Engineer: The target is a helix-turn-helix transcriptional regulator from Cellulomonas denverensis: MPGGQVETLSAREREVALLAQEGLPNRMIAERLFLSVRTVENHMSRALRKLGLSTRADLQGLTEDWRF

The starting binder is a nanobody: QVQLQESGGGLVQAGGSLRLSCAASERLSDIEMMGWFRQGPGKEREFAAAIDSDGGRTYYADSVKGRFTISRDNDKNTVYLQMNSLKPDDTAVYYCAANKGDDDDDDDDDGVAQYWGQGTQVTVSS

Co-folded model of the target and the binder:
Amino acid sequence: MPGGQVETLSAREREVALLAQEGLPNRMIAERLFLSVRTVENHMSRALRKLGLSTRADLQGLTEDWRF
Amino acid sequence: QVQLQESGGGLVQAGGSLRLSCAASERLSDIEMMGWFRQGPGKEREFAAAIDSDGGRTYYADSVKGRFTISRDNDKNTVYLQMNSLKPDDTAVYYCAANKGDDDDDDDDDGVAQYWGQGTQVTVSS
């Protein structure tokens, strides 16, 4: 059983992935979440890996079902 | 545990200036993001400005861009908010806020920051 049971997205990872799916650039995500750009990039990388995706563009192709 | 202490608030005429200070109990290099939120009368707390430890990148709400400047002094473990061209709408309690970063679990995830100061009142009269 893949998906959230093996590597569930953390709250921050989910928040970053949702804002990225909406099209916000990393600097705006950083401001919105009160995180550095470096930390946003780290959460993005972890979220993509946990979702089985390679790039942030892949997020924009998903439906809302991944959100849980 | 980061403790934050604001100072510099007060009463000022419209068009005037104030500088807020926020002293941190830890070195600023150990604090990933530090900045200011404000809460006006009857309003929700809103982001105003922030500075990060990753090259000192600064962030500003649209309502304060060009008027407010955030800076830091690592030797004093202090972040400053220089507020110029103040307007009555800037009247608020200003809260210093900080995140140490790298924490994936947010137990009190009703807010954006892990640590908050007690707040300092800024009142801008016309």

How does it sit?

Analyst: All structures and outcomes here are computed, and none rests on a binding measurement. Numbering runs sequentially along each chain, without an antibody scheme.

The nanobody surrounds F34, in a target loop, with M33 from CDR1, framework residues F37 and F47, A50 from CDR2, and A97, N99, V112 and A113 from CDR3. Its E32 hydrogen-bonds to target S36 and T39, while its R57 and Y59 lie against target R27. In the aspartate-rich CDR3, D104 forms a salt bridge with target R46.

Engineer: Could the binder substitutions M33L, N99Q and Q114Y cost it some of its grip on the target?

Analyst: No, the predicted grip tightens. Binder L33 keeps methionine's packing on target F34 and L35 and adds S36. The longer Q99 trades a hydrogen bond to the target's F34 backbone for bonds to its S36 backbone and T39. Q114 has no steady contact, whereas Y114 packs against target R12, F34 and L35, and hydrogen-bonds to R12 and the backbone of L33 and F34.

The pose shifts, and binder E32 loses its bond to target T39. The new contacts plausibly outweigh that, though no single substitution can take the credit. This design becomes the reference, the best so far, on which further trials build.

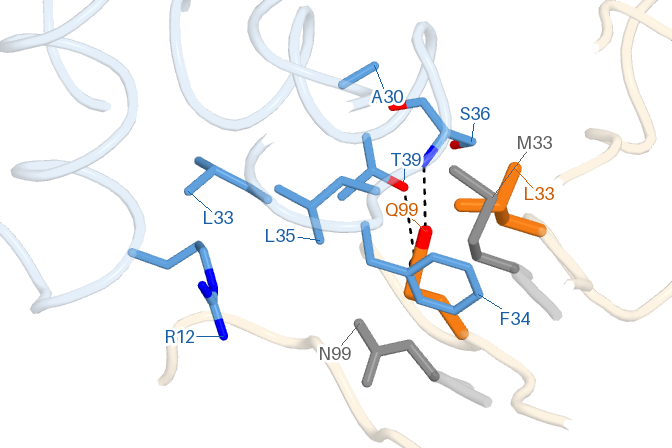
Binder N99Q and M33L near target F34, L35, S36 and T39, with old side chains gray, new ones orange and target residues blue. Each close-up shows one of several predicted models, with close polar atoms joined by dashes; some don't hold up in repeat predictions, and the text doesn't count them.

Engineer: What is the expected outcome of G35L, D110S and Y114R relative to the reference?

Analyst: Binding is likely much impaired, and no reliable pose emerges, so explanations are inferences from the reference. Arginine at 114 would replace a well-packed ring with a positive charge beside target R12. Leucine at binder 35 may crowd target F34, and serine may weaken the packing of D110 on target R12.

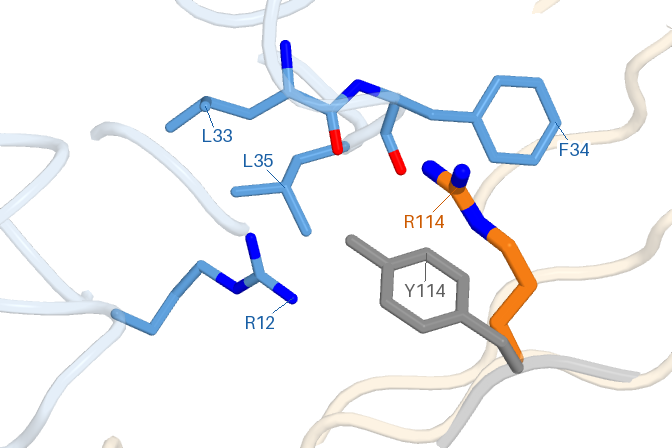
Y114R, overlaid on the reference pose, with target R12, L33, F34 and L35.

Engineer: Do G35K, T58E and Y114G make it a weaker binder?

Analyst: Yes, far weaker in the prediction, with no dependable placement. Glycine removes the whole side chain at 114, and lysine brings bulk and charge near target F34. Binder T58 only grazes target R27, so the effect of glutamate there is unclear.

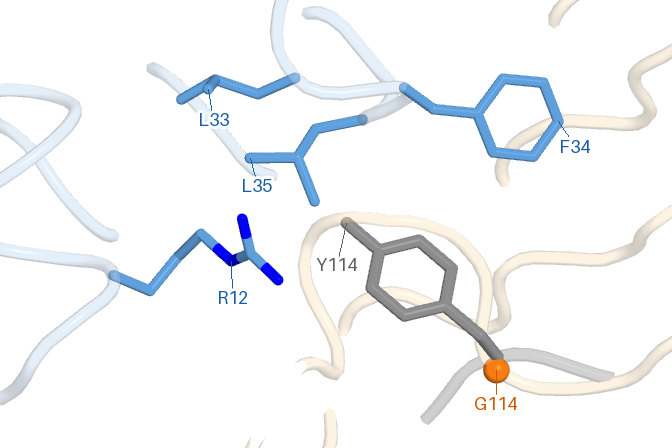
Y114G, overlaid on the reference pose, with target R12, L33, F34 and L35.

Engineer: Could E32H, A97K and A98L loosen the grip?

Analyst: Yes, the modelled grip loosens sharply, and the pose is uncertain. In the reference, binder E32 hydrogen-bonds to target S36 and forms a salt bridge with R38, which a mostly neutral histidine would not replace. Both alanines lie by target F34, where larger side chains may not fit.

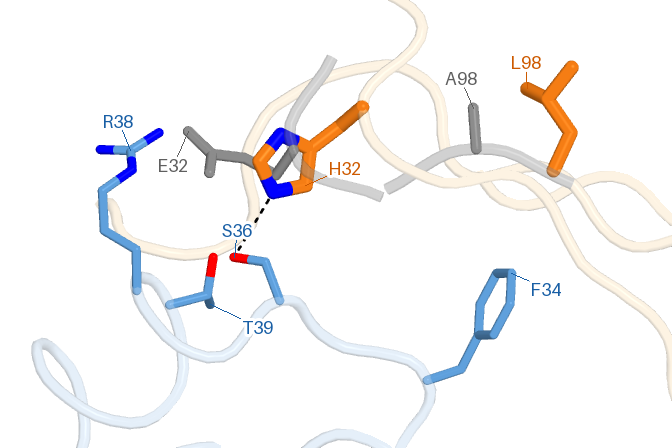
E32H and A98L with target F34, S36, R38 and T39.

Engineer: How should L33Y, Q99H and D102S compare with the reference?

Analyst: Likely far worse, without a trustworthy pose. Binder L33 and Q99 both fit against the target's F34 to S36 loop. Tyrosine may be too large there, and a rigid histidine may miss glutamine's hydrogen bonds. Binder D102 only brushes target R38.

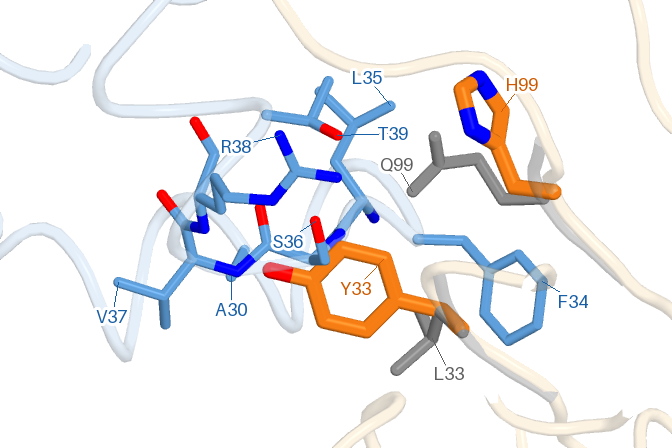
Q99H and L33Y, overlaid on the reference pose, with target F34, L35, S36 and T39.

Engineer: Is binding weaker with D52E, Q99N and Y114H?

Analyst: Yes, it is predicted to be much weaker, and the pose shifts. Binder N99 returns to the target's F34 backbone, giving up the bonds to S36 and T39, while H114 makes no steady contact. Binder E52 gains packing on target S36 and a bond to the V37 backbone, both barely within aspartate's reach. The losses at 99 and 114 seem to outweigh that gain.

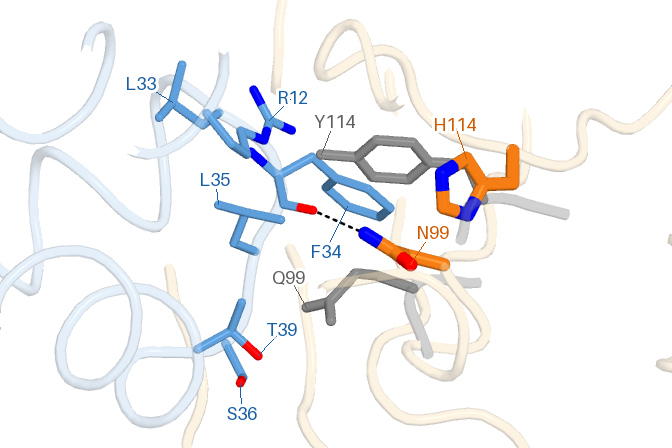
Y114H and Q99N with target R12, F34, L35, S36 and T39.

Engineer: Could L33I, A50Y and Y114W cost some grip?

Analyst: Yes, a great deal is predicted to go, and no pose is convincing. All three binder positions touch target F34. Isoleucine branches closer to the backbone than leucine, tyrosine needs far more room than alanine, and tryptophan lacks tyrosine's hydroxyl. Any of these could spoil the fit.

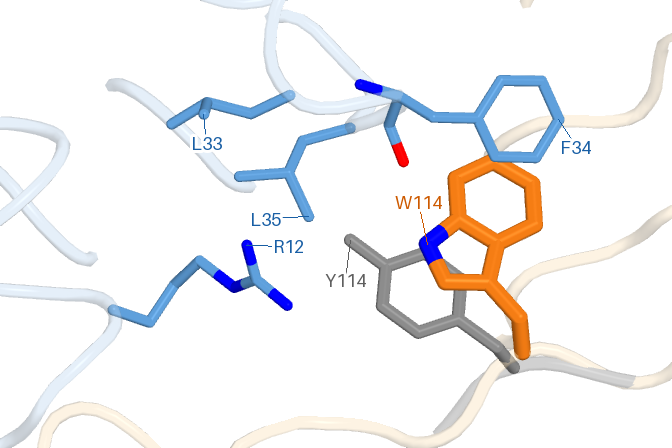
Y114W, overlaid on the reference pose, with target R12, L33, F34 and L35.

Engineer: What do you expect from E32Y, D102L and V112T?

Analyst: Binding is likely much poorer than the reference's, with no firm pose. Two negative charges disappear near target R38, and threonine puts a hydroxyl where binder V112 packs against the hydrophobic L35 of the target. Both look like poorer chemical matches.

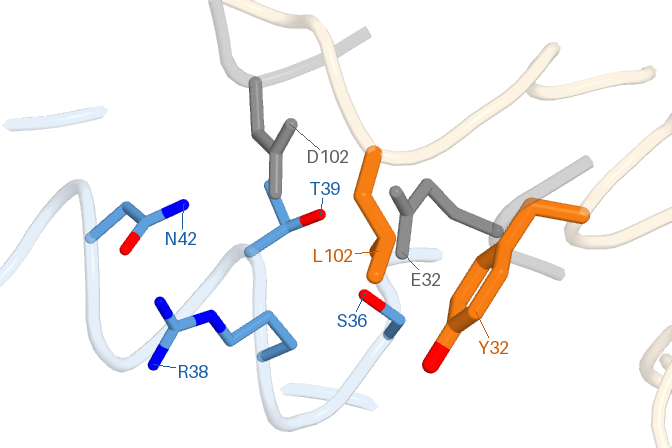
E32Y and D102L with target S36, R38, T39 and N42.

Engineer: Do E32R, A98L and G101S weaken the binder?

Analyst: Yes, greatly, according to the prediction, which cannot place it reliably. Arginine at binder 32 could turn attraction to target R38 into repulsion. Binder A98 and G101 hardly touch the target, so their contacts explain little.

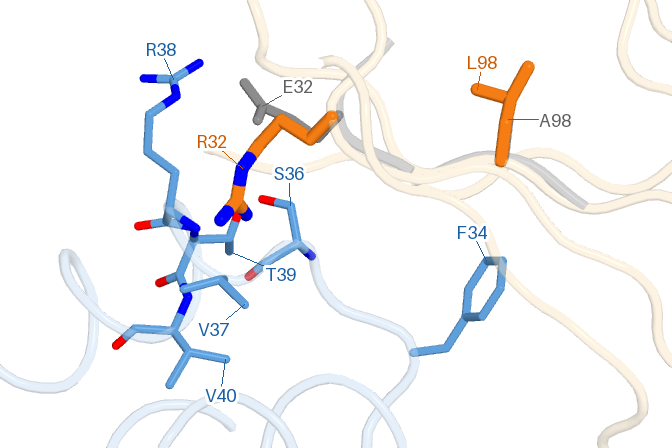
E32R and A98L, overlaid on the reference pose, with target F34, S36, R38 and T39.

Engineer: Could the grip suffer with L33D, A97F and Y114F?

Analyst: Yes, the computed grip loosens severely, and the pose is unresolved. Aspartate at binder 33 puts a charge against target F34 and L35, and phenylalanine at 97 may crowd F34. F114 keeps the ring without the hydroxyl, but its own cost cannot be separated out.

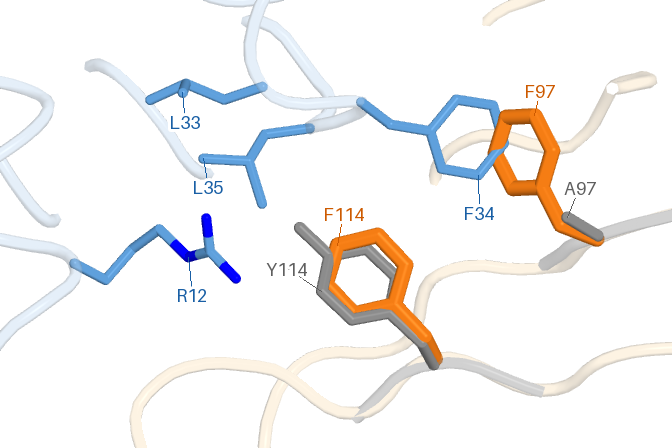
Y114F and A97F, overlaid on the reference pose, with target R12, L33, F34 and L35.

Engineer: Where should E32L, T58L and D104E stand against the reference?

Analyst: Likely far below it, with no credible pose. Leucine at binder 32 can neither hydrogen-bond to target S36 nor pair with R38. Binder T58 and D104 make only glancing contacts, so suspicion falls on position 32, without proof.

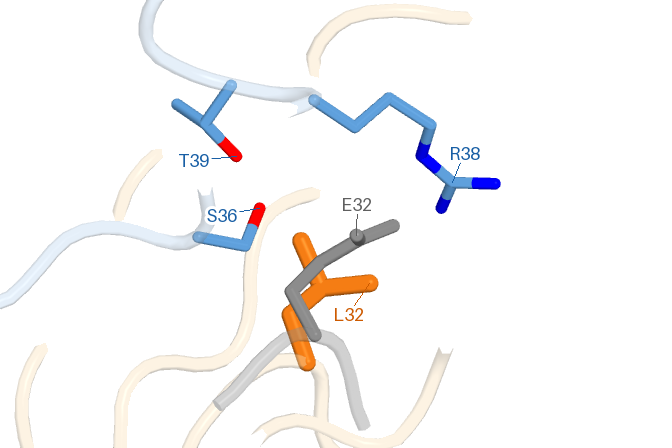
E32L with target S36, R38 and T39.

Engineer: Do E32N, R57W and A97M give a weaker binder?

Analyst: Yes, a far weaker one is predicted, and its placement is doubtful. Asparagine at 32 stays polar but drops the charge. Tryptophan may fit poorly where binder R57 lies on target R27 and V37, and methionine may overfill the space beside target F34.

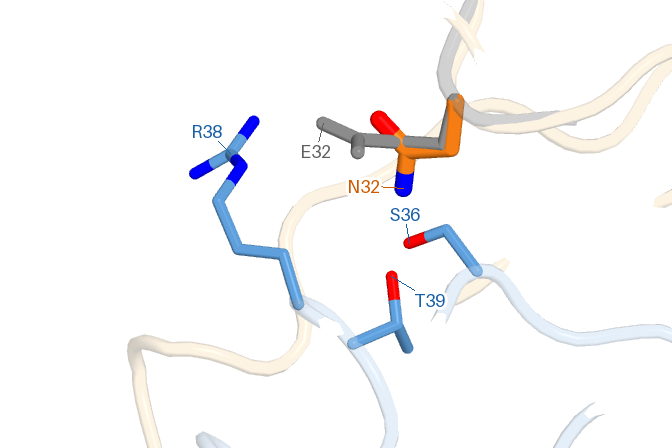
E32N, overlaid on the reference pose, with target S36, R38 and T39.

Engineer: Could L33Y, R57W and Y114R cost it grip?

Analyst: Yes, the expected loss is large, with no settled pose. Each has already appeared in another poorly scoring combination. Crowding at the target loop and a positive charge beside target R12 remain plausible causes.

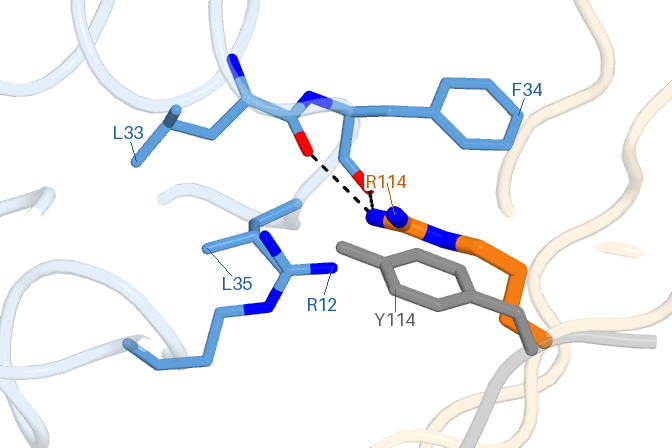
Y114R with target R12, L33, F34 and L35.

Engineer: What is the expected outcome of D52F, Q99S and Y114Q?

Analyst: Binding is likely greatly impaired relative to the reference, and the pose is unreliable. Serine at 99 is probably too short to bridge target S36 and T39, and glutamine at 114 has no steady contact even in the starting design. Phenylalanine at 52 adds bulk near target S36 and V37.

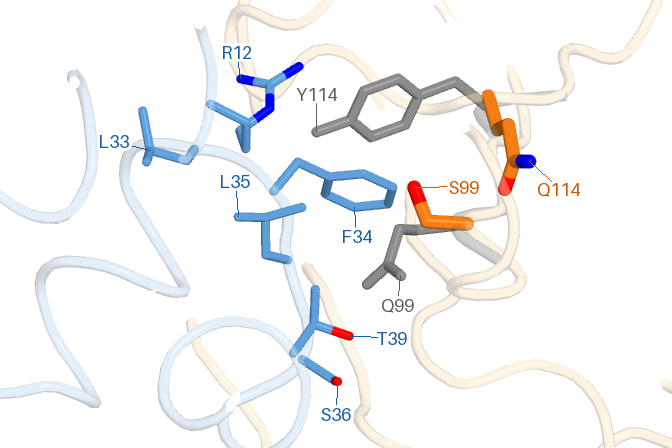
Y114Q and Q99S, overlaid on the reference pose, with target R12, F34, L35, S36 and T39.

Engineer: Do E32D, D52E and R57Y make it a weaker binder?

Analyst: No, a stronger one is predicted. Binder E52 reaches further than aspartate, forming a salt bridge with target R27, packing on S36 and hydrogen-bonding to the V37 backbone. Y57 loses contact with target V37 but still packs on R27, without placing a like charge beside it. Binder Y59 gains a hydrogen bond to R27 too.

The shorter D32 gives up its bonds to target S36 and R38, so those are evidently dispensable in this combination. Better pairing around R27 may explain the gain, though none of the substitutions is isolated. All three carry forward into the new reference.

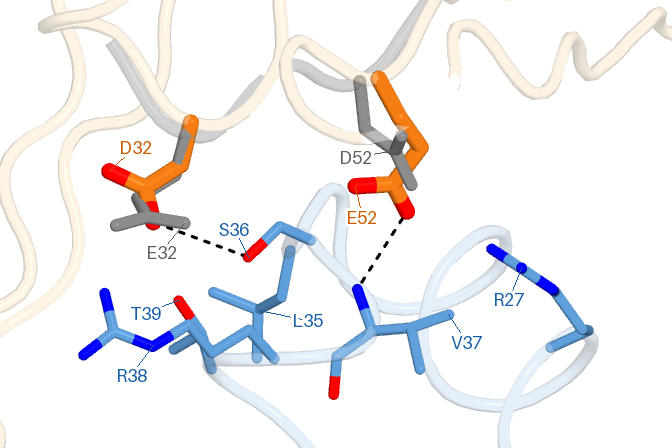
D52E and E32D with target R27, S36, V37, R38 and T39.

Engineer: Could Y59F, D104N and Y114R loosen that grip?

Analyst: Yes, the predicted grip loosens greatly. Binder R114 keeps a bond to the target's L33 backbone, but loses the ring's packing and sits close to the like charge of R12. F59 still packs on target R27 but cannot hydrogen-bond to it, and the salt bridge from binder E52 also goes. N104 loses only a marginal contact with target R46. The damage probably lies around the target's R12 and R27.

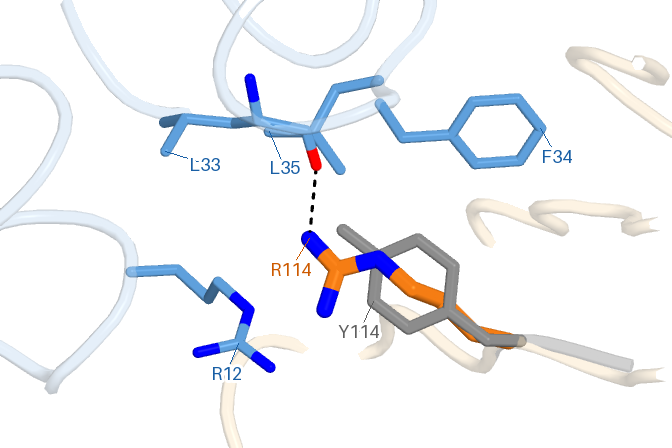
Y114R with target R12, L33, F34 and L35.

Engineer: Which design is best overall?

Analyst: The one carrying E32D, M33L, D52E, R57Y, N99Q and Q114Y. Its predicted binding is far better than the start's, with moderate confidence in the interface: QVQLQESGGGLVQAGGSLRLSCAASERLSDIDLMGWFRQGPGKEREFAAAIESDGGYTYYADSVKGRFTISRDNDKNTVYLQMNSLKPDDTAVYYCAAQKGDDDDDDDDDGVAYYWGQGTQVTVSS

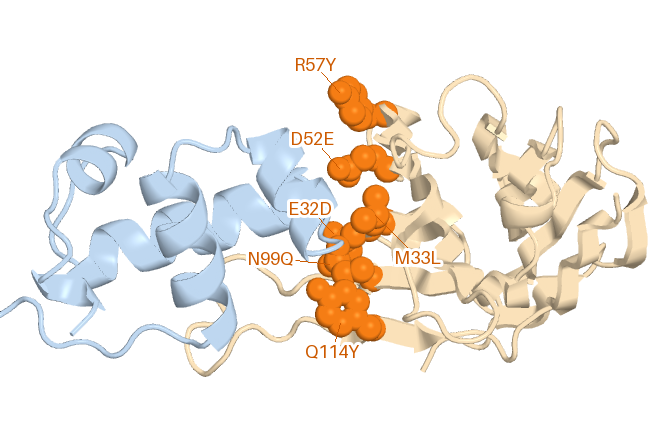
The whole final complex, with the target pale blue, the binder pale orange and side chains that differ from the start as orange spheres.

Engineer: What does this target want from a binder?

Analyst: The predictions favor a close hydrophobic fit around target F34 and L35, supplied by binder L33, F37, F47 and V112, with small alanines at 50 and 97. They favor glutamine at 99 to reach target S36 and T39, and tyrosine at 114 to combine packing with hydrogen bonds to the target backbone.

The target's arginines suit acidic or aromatic partners. Its R27 meets binder E52, Y57 and Y59, while its R46, R49 and R12 pair with binder D102, D107 and D110, respectively. Position 32 is acidic in both improved designs, although its direct contacts can be slight.

Because substitutions come in groups, the individual preferences remain inferences. The predictions argue against bulk or charge in the pocket around target F34, positive side chains facing the target's arginines, and replacing binder Q99 or Y114.